The starting design is an antibody Fv modelled against an AsnC/Lrp ligand binding domain-containing transcription regulator from the Asgard group. Its heavy chain sits along a target helix and the preceding loop, while its light chain meets the neighbouring strands. All structures and effects described here are predictions from a structural model, not measurements.

Target sequence: MITAFVSLSVAPGSDEDIVKKVINDSIVSEAWLTTGEFDVLLILVAHDAEQVNDYVSKNLRELEDVIRIVVTFGLESIRRVS

Starting design: VH: EVQLVQSGAEVKKPGESLKISCKGSGYSITDYRMGWVRQMPGKGLEWMGIISPEYLYARYSPSFQGQVTISADKSITTAYLQWSSLKASDTAMYYCARSPVKHLGGALDLWGQGTLVTVSS VL: DIVMTQTPLSSPVTLGQPASISCRSSQSLVDDNGRSRLSWLQQRPGQPPRLLIYEASKRFSGVPDRFSGSGAGTDFTLKISRVEAEDVGVYYCMQNMQRLATFGGGTKVEIK

Computed backbone of the complex, before any changes:
């Protein structure tokens, strides 16, 4: 399993509409409304990078309110050791 | 005819509440989001926020978050802007403007006539 | 926030002469389909704003063809090929590339 971080820029007023459309898809682990350059962060958990790219092209790029998409893949998680 | 008609001018005192309206006609409410724009006397346009037609959730510019409430009643195609306690600095012209969900790159294609709010002691 | 910077602040123009207004954004307004999420608004004295140009270069319905928009990315221009008396007013650029829309500071066009 791999983790991908998908950042979305969205049309004004559309952020929750977009999240509600995608939050129940099995690949979507979390969704965050964010500040800064992007408006929505999706955390995807997928079998491989091709599954992520297919999901993005078929389920996100087709949404009219999604203006920009940046996909970043997690290489390795590093956690604090207590 | 497709139009946005706002409620009339208001003269208020500091501390009073106010709710102004913007009624749309001649179009389907679910095809457009409704934004609110402030123009202080002699100044430029300031984005206040916008409300989605489907879920009626409002989103605000940071400087207006917690300062006003944007709401809507989609059964009568009307959006509202309200203050719980007006300040003299709220004296301004207030416009509603619609943003198409699927067209024009979401540009504000129709504007209300404006509501002048004057707040003075 | 995307900052929109307009120049000039004021543009006095002789009737029948061209006017040119610049707008610069602090980051790219190009969406994934190559379209720029920039519009131009006109506010005549005592009137509400009205839409002139959307998607940087597309003229809105009913807008005279003497108005044209150009540019992409971060640099945009509105041109009036021959200024008429009814073109007096303040012109604003606006972006809707993100959840928070923003306006430029405005450019006043006036007859000298």
């Amino acid at each position: 399993m791999i983790t991908a971080f998908v950042s979305l820029s969205v049309a004004p007023g559309s952020d929750e509409d977009i999240v509600k459309k995608v939050i129940n898809d099995s690949i979507v682990s979390e969704a965050w409304l964010t500040t800064g350059e992007f408006d929505v962060l999706l955390i995807l958990v997928a079998h491989d990078a091709e599954q992520v790219n297919d999901y993005v092209s078929k389920n996100l790029r087709e949404l009219e309110d999604v203006i920009r998409i940046v996909v970043t893949f997690g290489l390795e998680s590093i956690r604090r050791v207590s | 005819e497709v139009q946005l008609v706002q409620s009339g001018a208001e003269v208020k005192k500091p501390g009073e509440s106010l709710k102004i309206s913007c009624k749309g006609s001649g179009y389907s409410i679910t095809d457009y989001r409704m934004g609110w724009v402030r123009q202080m006397p002699g100044k430029g346009l300031e984005w206040m926020g916008i409300i989605s037609p489907e879920y009626l959730y409002a989103r605000y510019s940071p400087s207006f978050q917690g300062q006003v409430t944007i709401s809507a009643d989609k059964s009568i195609t009307t959006a509202y802007l309200q203050w719980s306690s007006l300040k003299a600095s709220d004296t301004a012209m207030y416009y509603c403007a619609r943003s198409p969900v699927k067209h024009l790159g979401g540009a504000l294609d129709l504007w209300g006539q404006g509501t002048l709010v004057t707040v003075s002691s | 926030d995307i900052v929109m910077t307009q120049t000039p602040l004021s543009s006095p123009v002789t009737l029948g002469q061209p006017a040119s207004i610049s707008c610069r954004s602090s980051q790219s307004l190009v969406d994934d389909n190559g379209r720029s999420r920039l519009s131009w608004l006109q506010q005549r004295p005592g009137q509400p704003p009205r839409l002139l140009i959307y998607e940087a270069s597309k003229r809105f319905s009913g807008v005279p063809d003497r108005f044209s928009g150009s540019g992409a990315g971060t640099d945009f221009t509105l041109k009036i090929s021959r200024v008429e008396a009814e073109d007096v007013g303040v012109y604003y650029c606006m972006q809707n590339m993100q959840r928070l829309a923003t306006f430029g500071g405005g450019t006043k066009v006036e007859i000298k």

Numbering runs sequentially along each chain, and binder residues are marked heavy or light. Heavy R33 forms salt bridges with target D17 and D65, and heavy S52, Y55, Y57 and R59 line the helix. Light D32 and M97 lie against target I67 and R68, and light R99 pairs with target D15 and D39.

The first step, heavy R59T/G106Q, is predicted to be strongly advantageous and becomes the running best. Heavy position 59 trades salt bridges with target D15 and E16 for a hydrogen bond to D15, while heavy Q106, like the glycine, has no steady contact. Nearby, heavy H103 gains a backbone hydrogen bond to target E64, and heavy L104 meets target A11 and E64. Better seating of CDR-H3 may explain the gain, but neither swap can be credited alone.

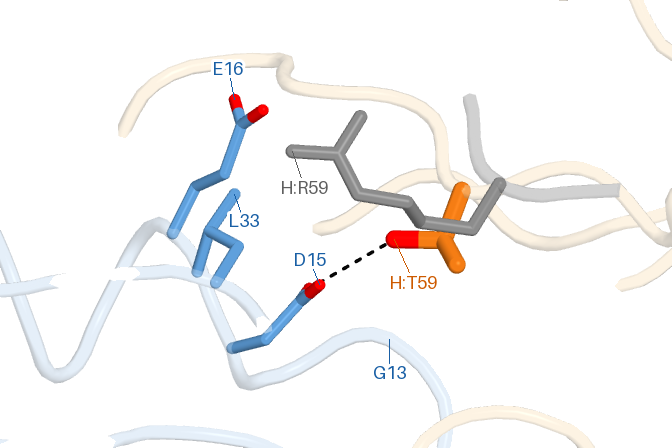
Heavy R59T beside target G13, D15, E16 and L33, with the old side chain gray, the new one orange and target residues blue. Here and below, any dashes link polar atoms that lie close in one sampled model; the text goes by what most predictions agree on, which may be fewer bonds.

Heavy T59R/H103S is expected to hurt badly, and the complex has no reliable pose. Arginine replaces the threonine bonded to target D15, and serine replaces the histidine whose backbone reaches target E64. Serine could keep a backbone bond, so the bulky arginine is a plausible, unproven cause.

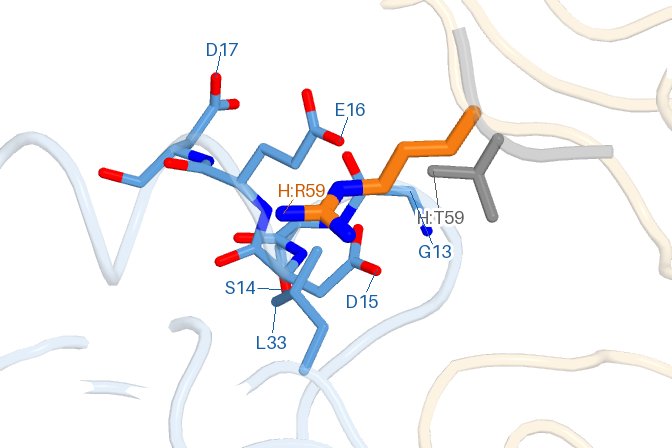
Heavy T59R, laid onto the earlier pose, near target D15, E16 and D17.

With heavy R33N/V101L, predicted affinity is far lower, and the binding mode becomes uncertain. Asparagine lacks the reach and charge with which heavy R33 bridges target D17 and D65. That loss probably matters more than enlarging heavy V101, which only grazes target E64 and D65.

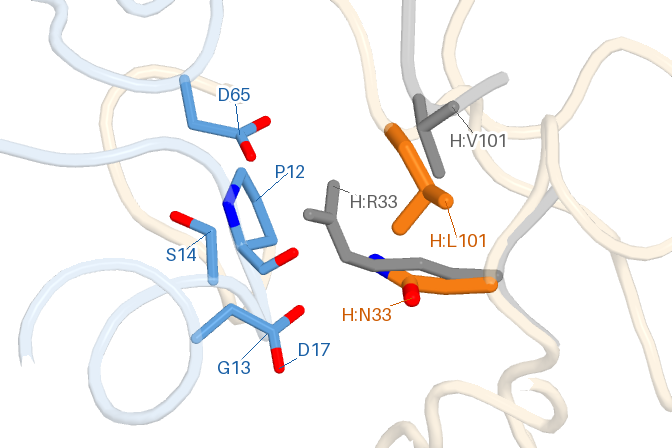
Heavy R33N/V101L on the earlier pose, with target G13, S14, D17 and D65.

Heavy E54K is predicted to be severely damaging. The glutamate sits near the like-charged target D17, so lysine might seem a better match, yet the model cannot place the variant reliably. The contacts do not explain this, although repulsion from nearby target K21 is possible.

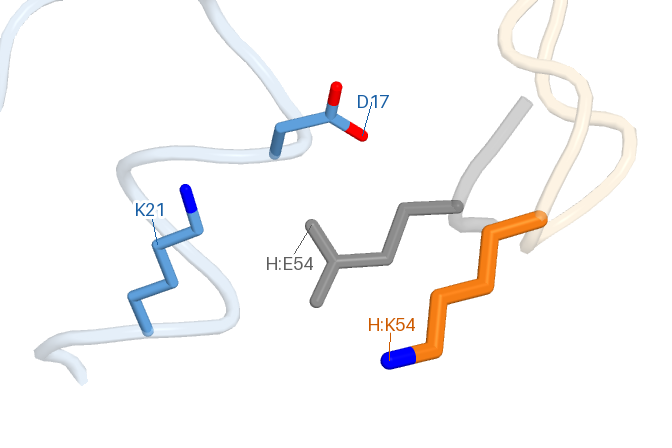
Heavy E54K, overlaid on the earlier pose, with target D17 and K21.

Light N96D is predicted to be beneficial and is carried forward. Both side chains rest against target P12, so the swap adds charge with little change in shape. Heavy Q106 gains packing with target A11, as does light D32 with target I67, while heavy H103 and L104 lose the contacts they had gained. The benefit belongs to this swap, though its own contact does not explain it.

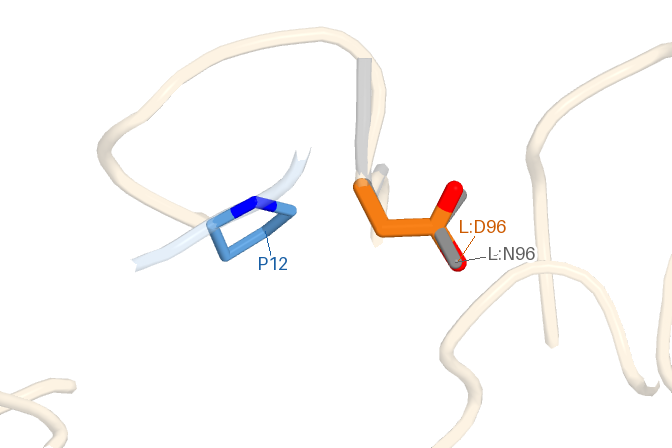
Light N96D beside target P12.

Heavy S52G/Y55R is predicted to destabilize the complex greatly, leaving its arrangement unresolved. Glycine removes the hydroxyl bonded to target D17, and arginine replaces a ring lying against target D17 and K20. Either the lost bond or a positive charge beside that lysine could be responsible.

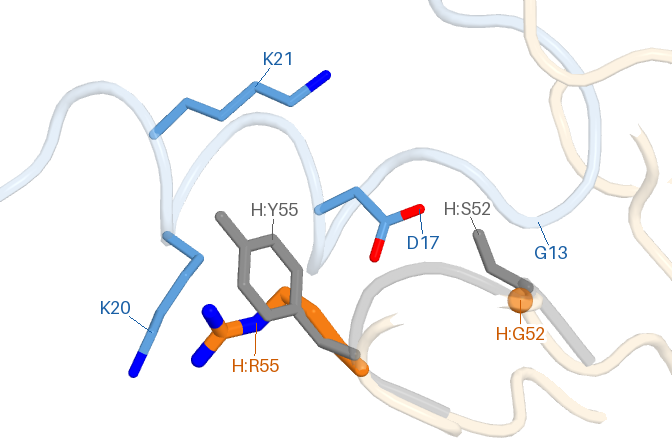
Heavy S52G/Y55R on the earlier pose, near target D17, K20 and K21.

Heavy E54K, now in the design carrying light N96D, is again expected to hurt greatly and yields no dependable structure. Here the glutamate forms a salt bridge with target K21, which lysine would turn into a repulsion. This suggests that the helix's positive charges matter more at this position than target D17 does.

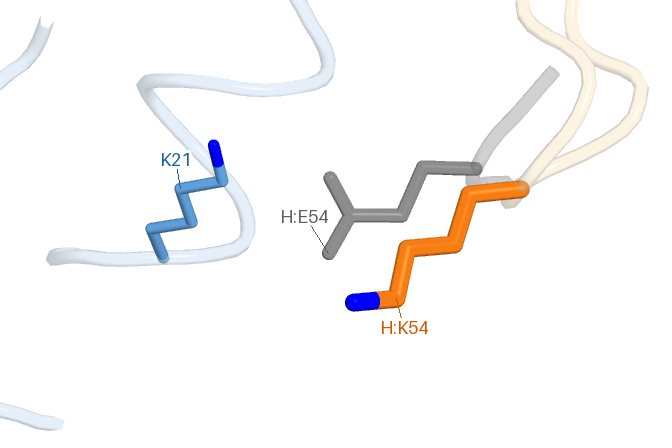
Heavy E54K, laid onto the earlier pose, beside target K21.

The next step, heavy R33Y/I50T, is predicted to be highly deleterious, with no clear docking. Tyrosine cannot replace the arginine's salt bridges to target D17 and D65, and threonine puts a polar group where isoleucine brushes target P12 and G13. As with heavy R33N, the lost charge is the likelier cause.

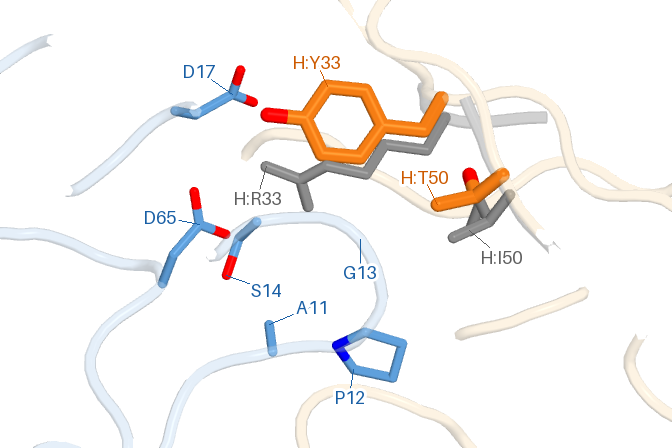
Heavy R33Y/I50T on the earlier pose, with target P12, G13, D17 and D65.

Predicted affinity is much lower for heavy Y57E with light Q98D, and the Fv has no settled placement. The tyrosine had packed against target E16, and the glutamine had hydrogen-bonded to the backbone of target G36 and E37. Each swap brings a carboxylate toward an acidic surface, so both may be repelled.

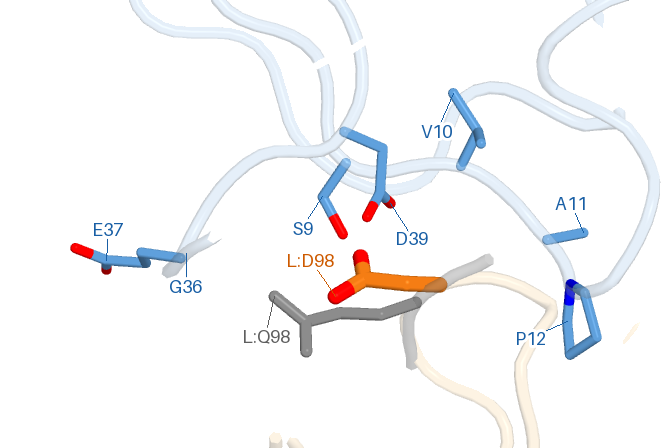
Light Q98D, overlaid on the earlier pose, near target G36, E37 and D39.

Light D32S/D96E is predicted to be very damaging, and its contacts cannot be assigned. Serine gives up the salt bridge from light D32 to target R61, which may help hold CDR-L1 against the strand at target I67. Glutamate keeps the charge at light position 96, but its extra length could crowd target P12.

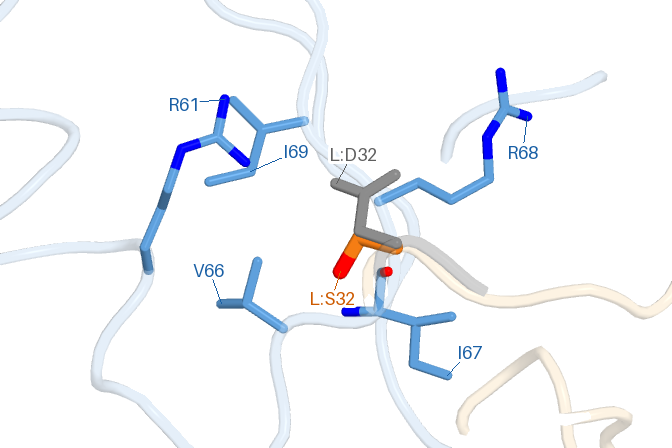
Light D32S on the earlier pose, with target R61, I67, R68 and I69.

Light D32M/R99G is expected to hurt severely, leaving the orientation in doubt. The swaps remove salt bridges to target R61 and D15, respectively. Glycine's flexibility may also loosen the backbone pairing of light position 99 with target V10 and G13.

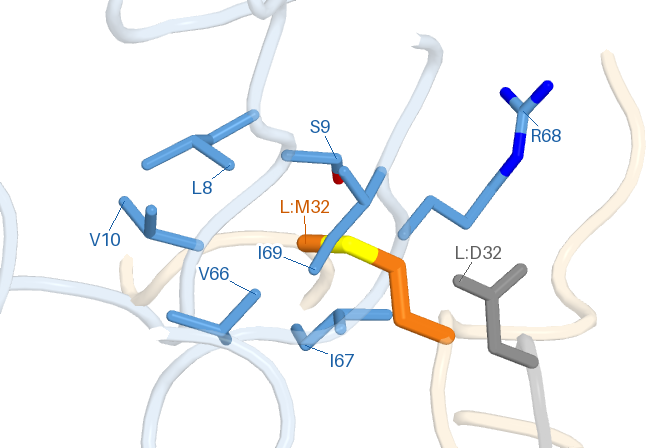
Light D32M, laid onto the earlier pose, near target S9, I67, R68 and I69.

For heavy A58N/Q106Y, predicted affinity falls sharply, and no trustworthy pose emerges. The alanine only skims target E16, while the glutamine rests against target A11. Both replacements are larger and may not fit, but these sparse contacts do not settle the cause.

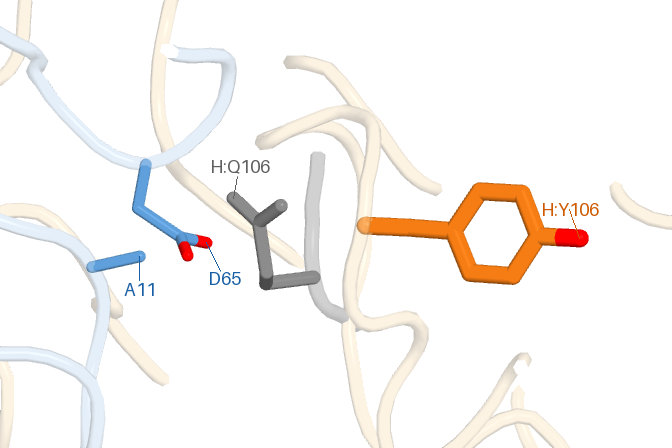
Heavy Q106Y on the earlier pose, with target A11 and D65.

Heavy I50M/Y55L is predicted to be strongly deleterious. Methionine packs more fully against target P12 and G13, while leucine keeps the tyrosine's contact with target K20 but shifts from D17 to E16. Heavy E54 loses its salt bridge to target K21, and heavy K102 its packing with target E64. The added packing apparently fails to offset these changes.

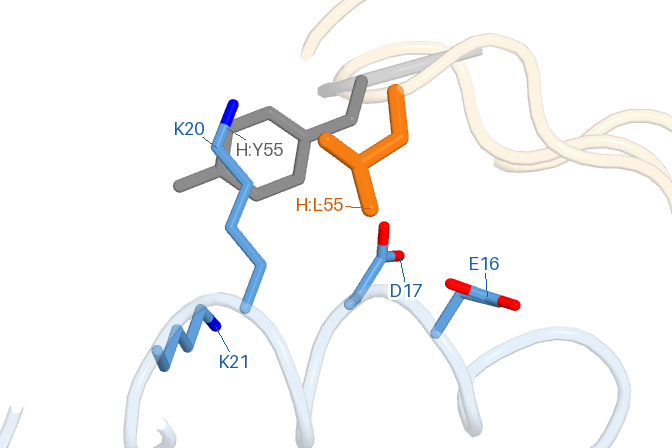
Heavy Y55L beside target E16, D17, K20 and K21.

Heavy T59R with light M97F is predicted to destabilize the complex substantially. Arginine regains salt bridges to target D15 and E16, and phenylalanine keeps methionine's contacts with target S9, I67 and R68. However, heavy E54 loses its bridge to target K21, and light D32 its packing with target I67. The bulkier residues may displace their neighbours, and extra salt bridges evidently do not guarantee a better prediction.

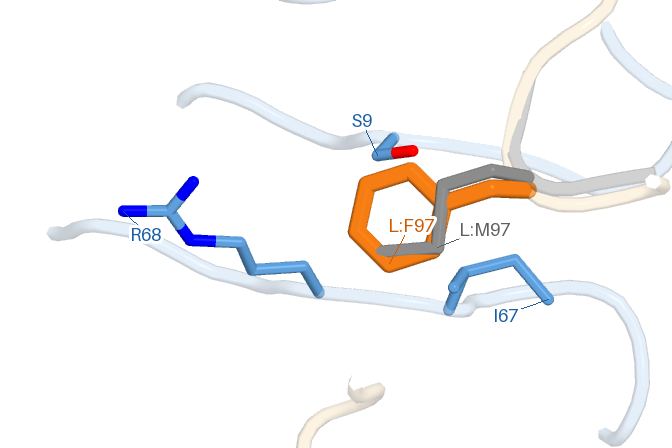
Light M97F beside target S9, I67 and R68.

Combining heavy R33T with light D32F is expected to hurt greatly, and the model finds no convincing fit. Threonine cannot form salt bridges with target D17 and D65, nor phenylalanine with target R61. Each chain therefore loses a charged contact, and either loss might suffice.

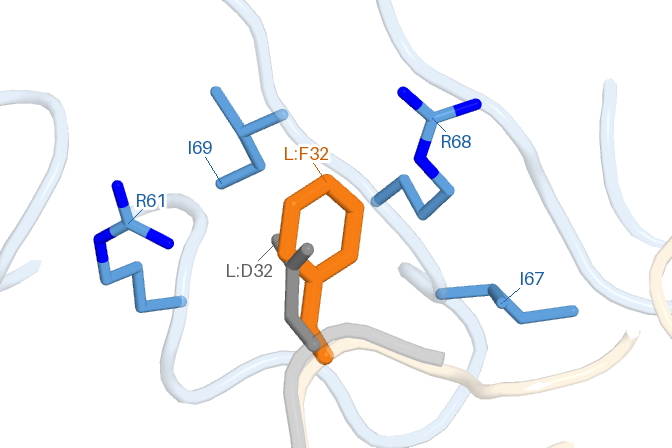
Light D32F on the earlier pose, with target R61, I67, R68 and I69.

Heavy Y55T/H103G is predicted to stabilize the complex and becomes the running best. Where tyrosine lay against target D17 and K20, threonine packs with E16 and D17 and hydrogen-bonds to D17. Glycine makes a backbone hydrogen bond to target E64, which the histidine had only brushed. Heavy E54 switches its salt bridge to target K20, heavy Q106 trades target A11 for a hydrogen bond to D65, and heavy T59 loses its bond to target D15. The smaller residues may let both loops settle closer, though their contributions cannot be separated.

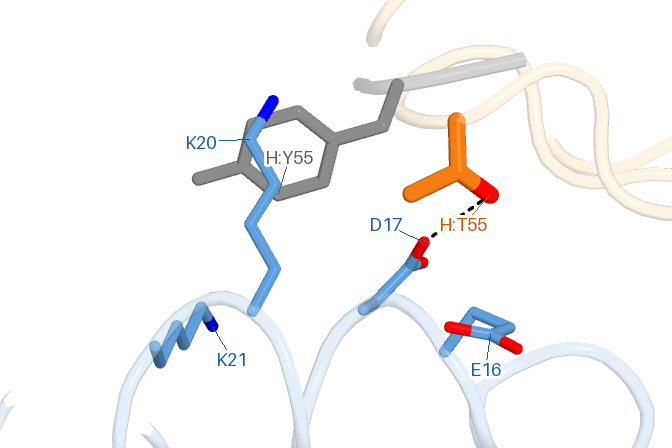
Heavy Y55T beside target E16, D17, K20 and K21.

Heavy E54N with light R37H gives far lower predicted affinity and an ill-defined interface. Asparagine removes the charge that pairs with target K20, consistent with a preference for an acid here. Histidine may also be too short to reproduce the arginine's packing against target I67.

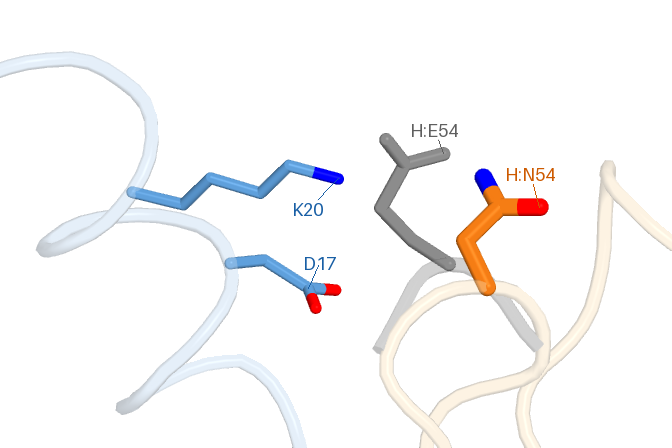
Heavy E54N, overlaid on the earlier pose, with target D17 and K20.

Heavy Y57N with light Q98I is predicted to be highly damaging, with no secure binding geometry. Asparagine lacks the broad ring that covers target E16, and isoleucine's side chain cannot hydrogen-bond to the backbone of target E37. These positions change together in both steps that test them, so their separate importance is unknown.

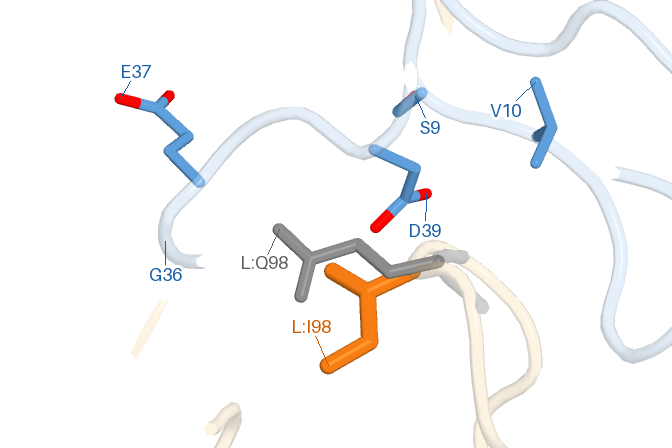
Light Q98I on the earlier pose, near target G36, E37 and D39.

The best design overall carries heavy Y55T/R59T/H103G/G106Q and light N96D. Its predicted affinity is far higher than that of the start, and its interface is modelled with confidence.

Final design: VH: EVQLVQSGAEVKKPGESLKISCKGSGYSITDYRMGWVRQMPGKGLEWMGIISPETLYATYSPSFQGQVTISADKSITTAYLQWSSLKASDTAMYYCARSPVKGLGQALDLWGQGTLVTVSS VL: DIVMTQTPLSSPVTLGQPASISCRSSQSLVDDNGRSRLSWLQQRPGQPPRLLIYEASKRFSGVPDRFSGSGAGTDFTLKISRVEAEDVGVYYCMQDMQRLATFGGGTKVEIK

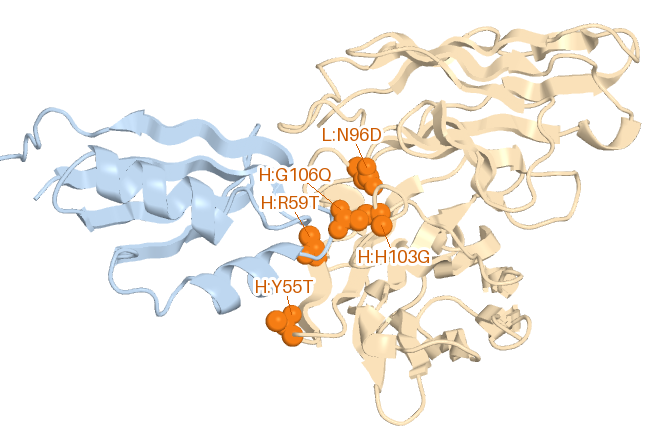
The whole final complex, with the target pale blue, the binder pale orange and side chains that differ from the start as orange spheres.

The predictions favor a binder that matches this largely acidic site with well-placed charges: heavy R33 for target D17 and D65, and light R99 for target D15 and D39. The site's basic residues call for acids, with light D32 facing target R61 and heavy E54 facing target K20 or K21. Along the target's strands and loops, the favored design keeps backbone hydrogen bonds through light D32, M97 and R99, packs light R37 and M97 against target I67, and sets light D96 beside target P12. It also retains the aromatic heavy Y57 over target E16 and the polar light Q98 by target E37.

Around these contacts, the predictions favor small residues, with threonine at heavy 55 and 59 and glycine at heavy 103, together with glutamine at heavy 106. They disfavor removing the charges at heavy 33, light 32 and light 99, placing lysine at heavy 54, adding acids beside target E16 and E37, and adding bulk at heavy 59, heavy 106 or light 97. Only heavy E54K and light N96D are tested alone, so the other preferences are inferences from paired swaps and modelled contacts.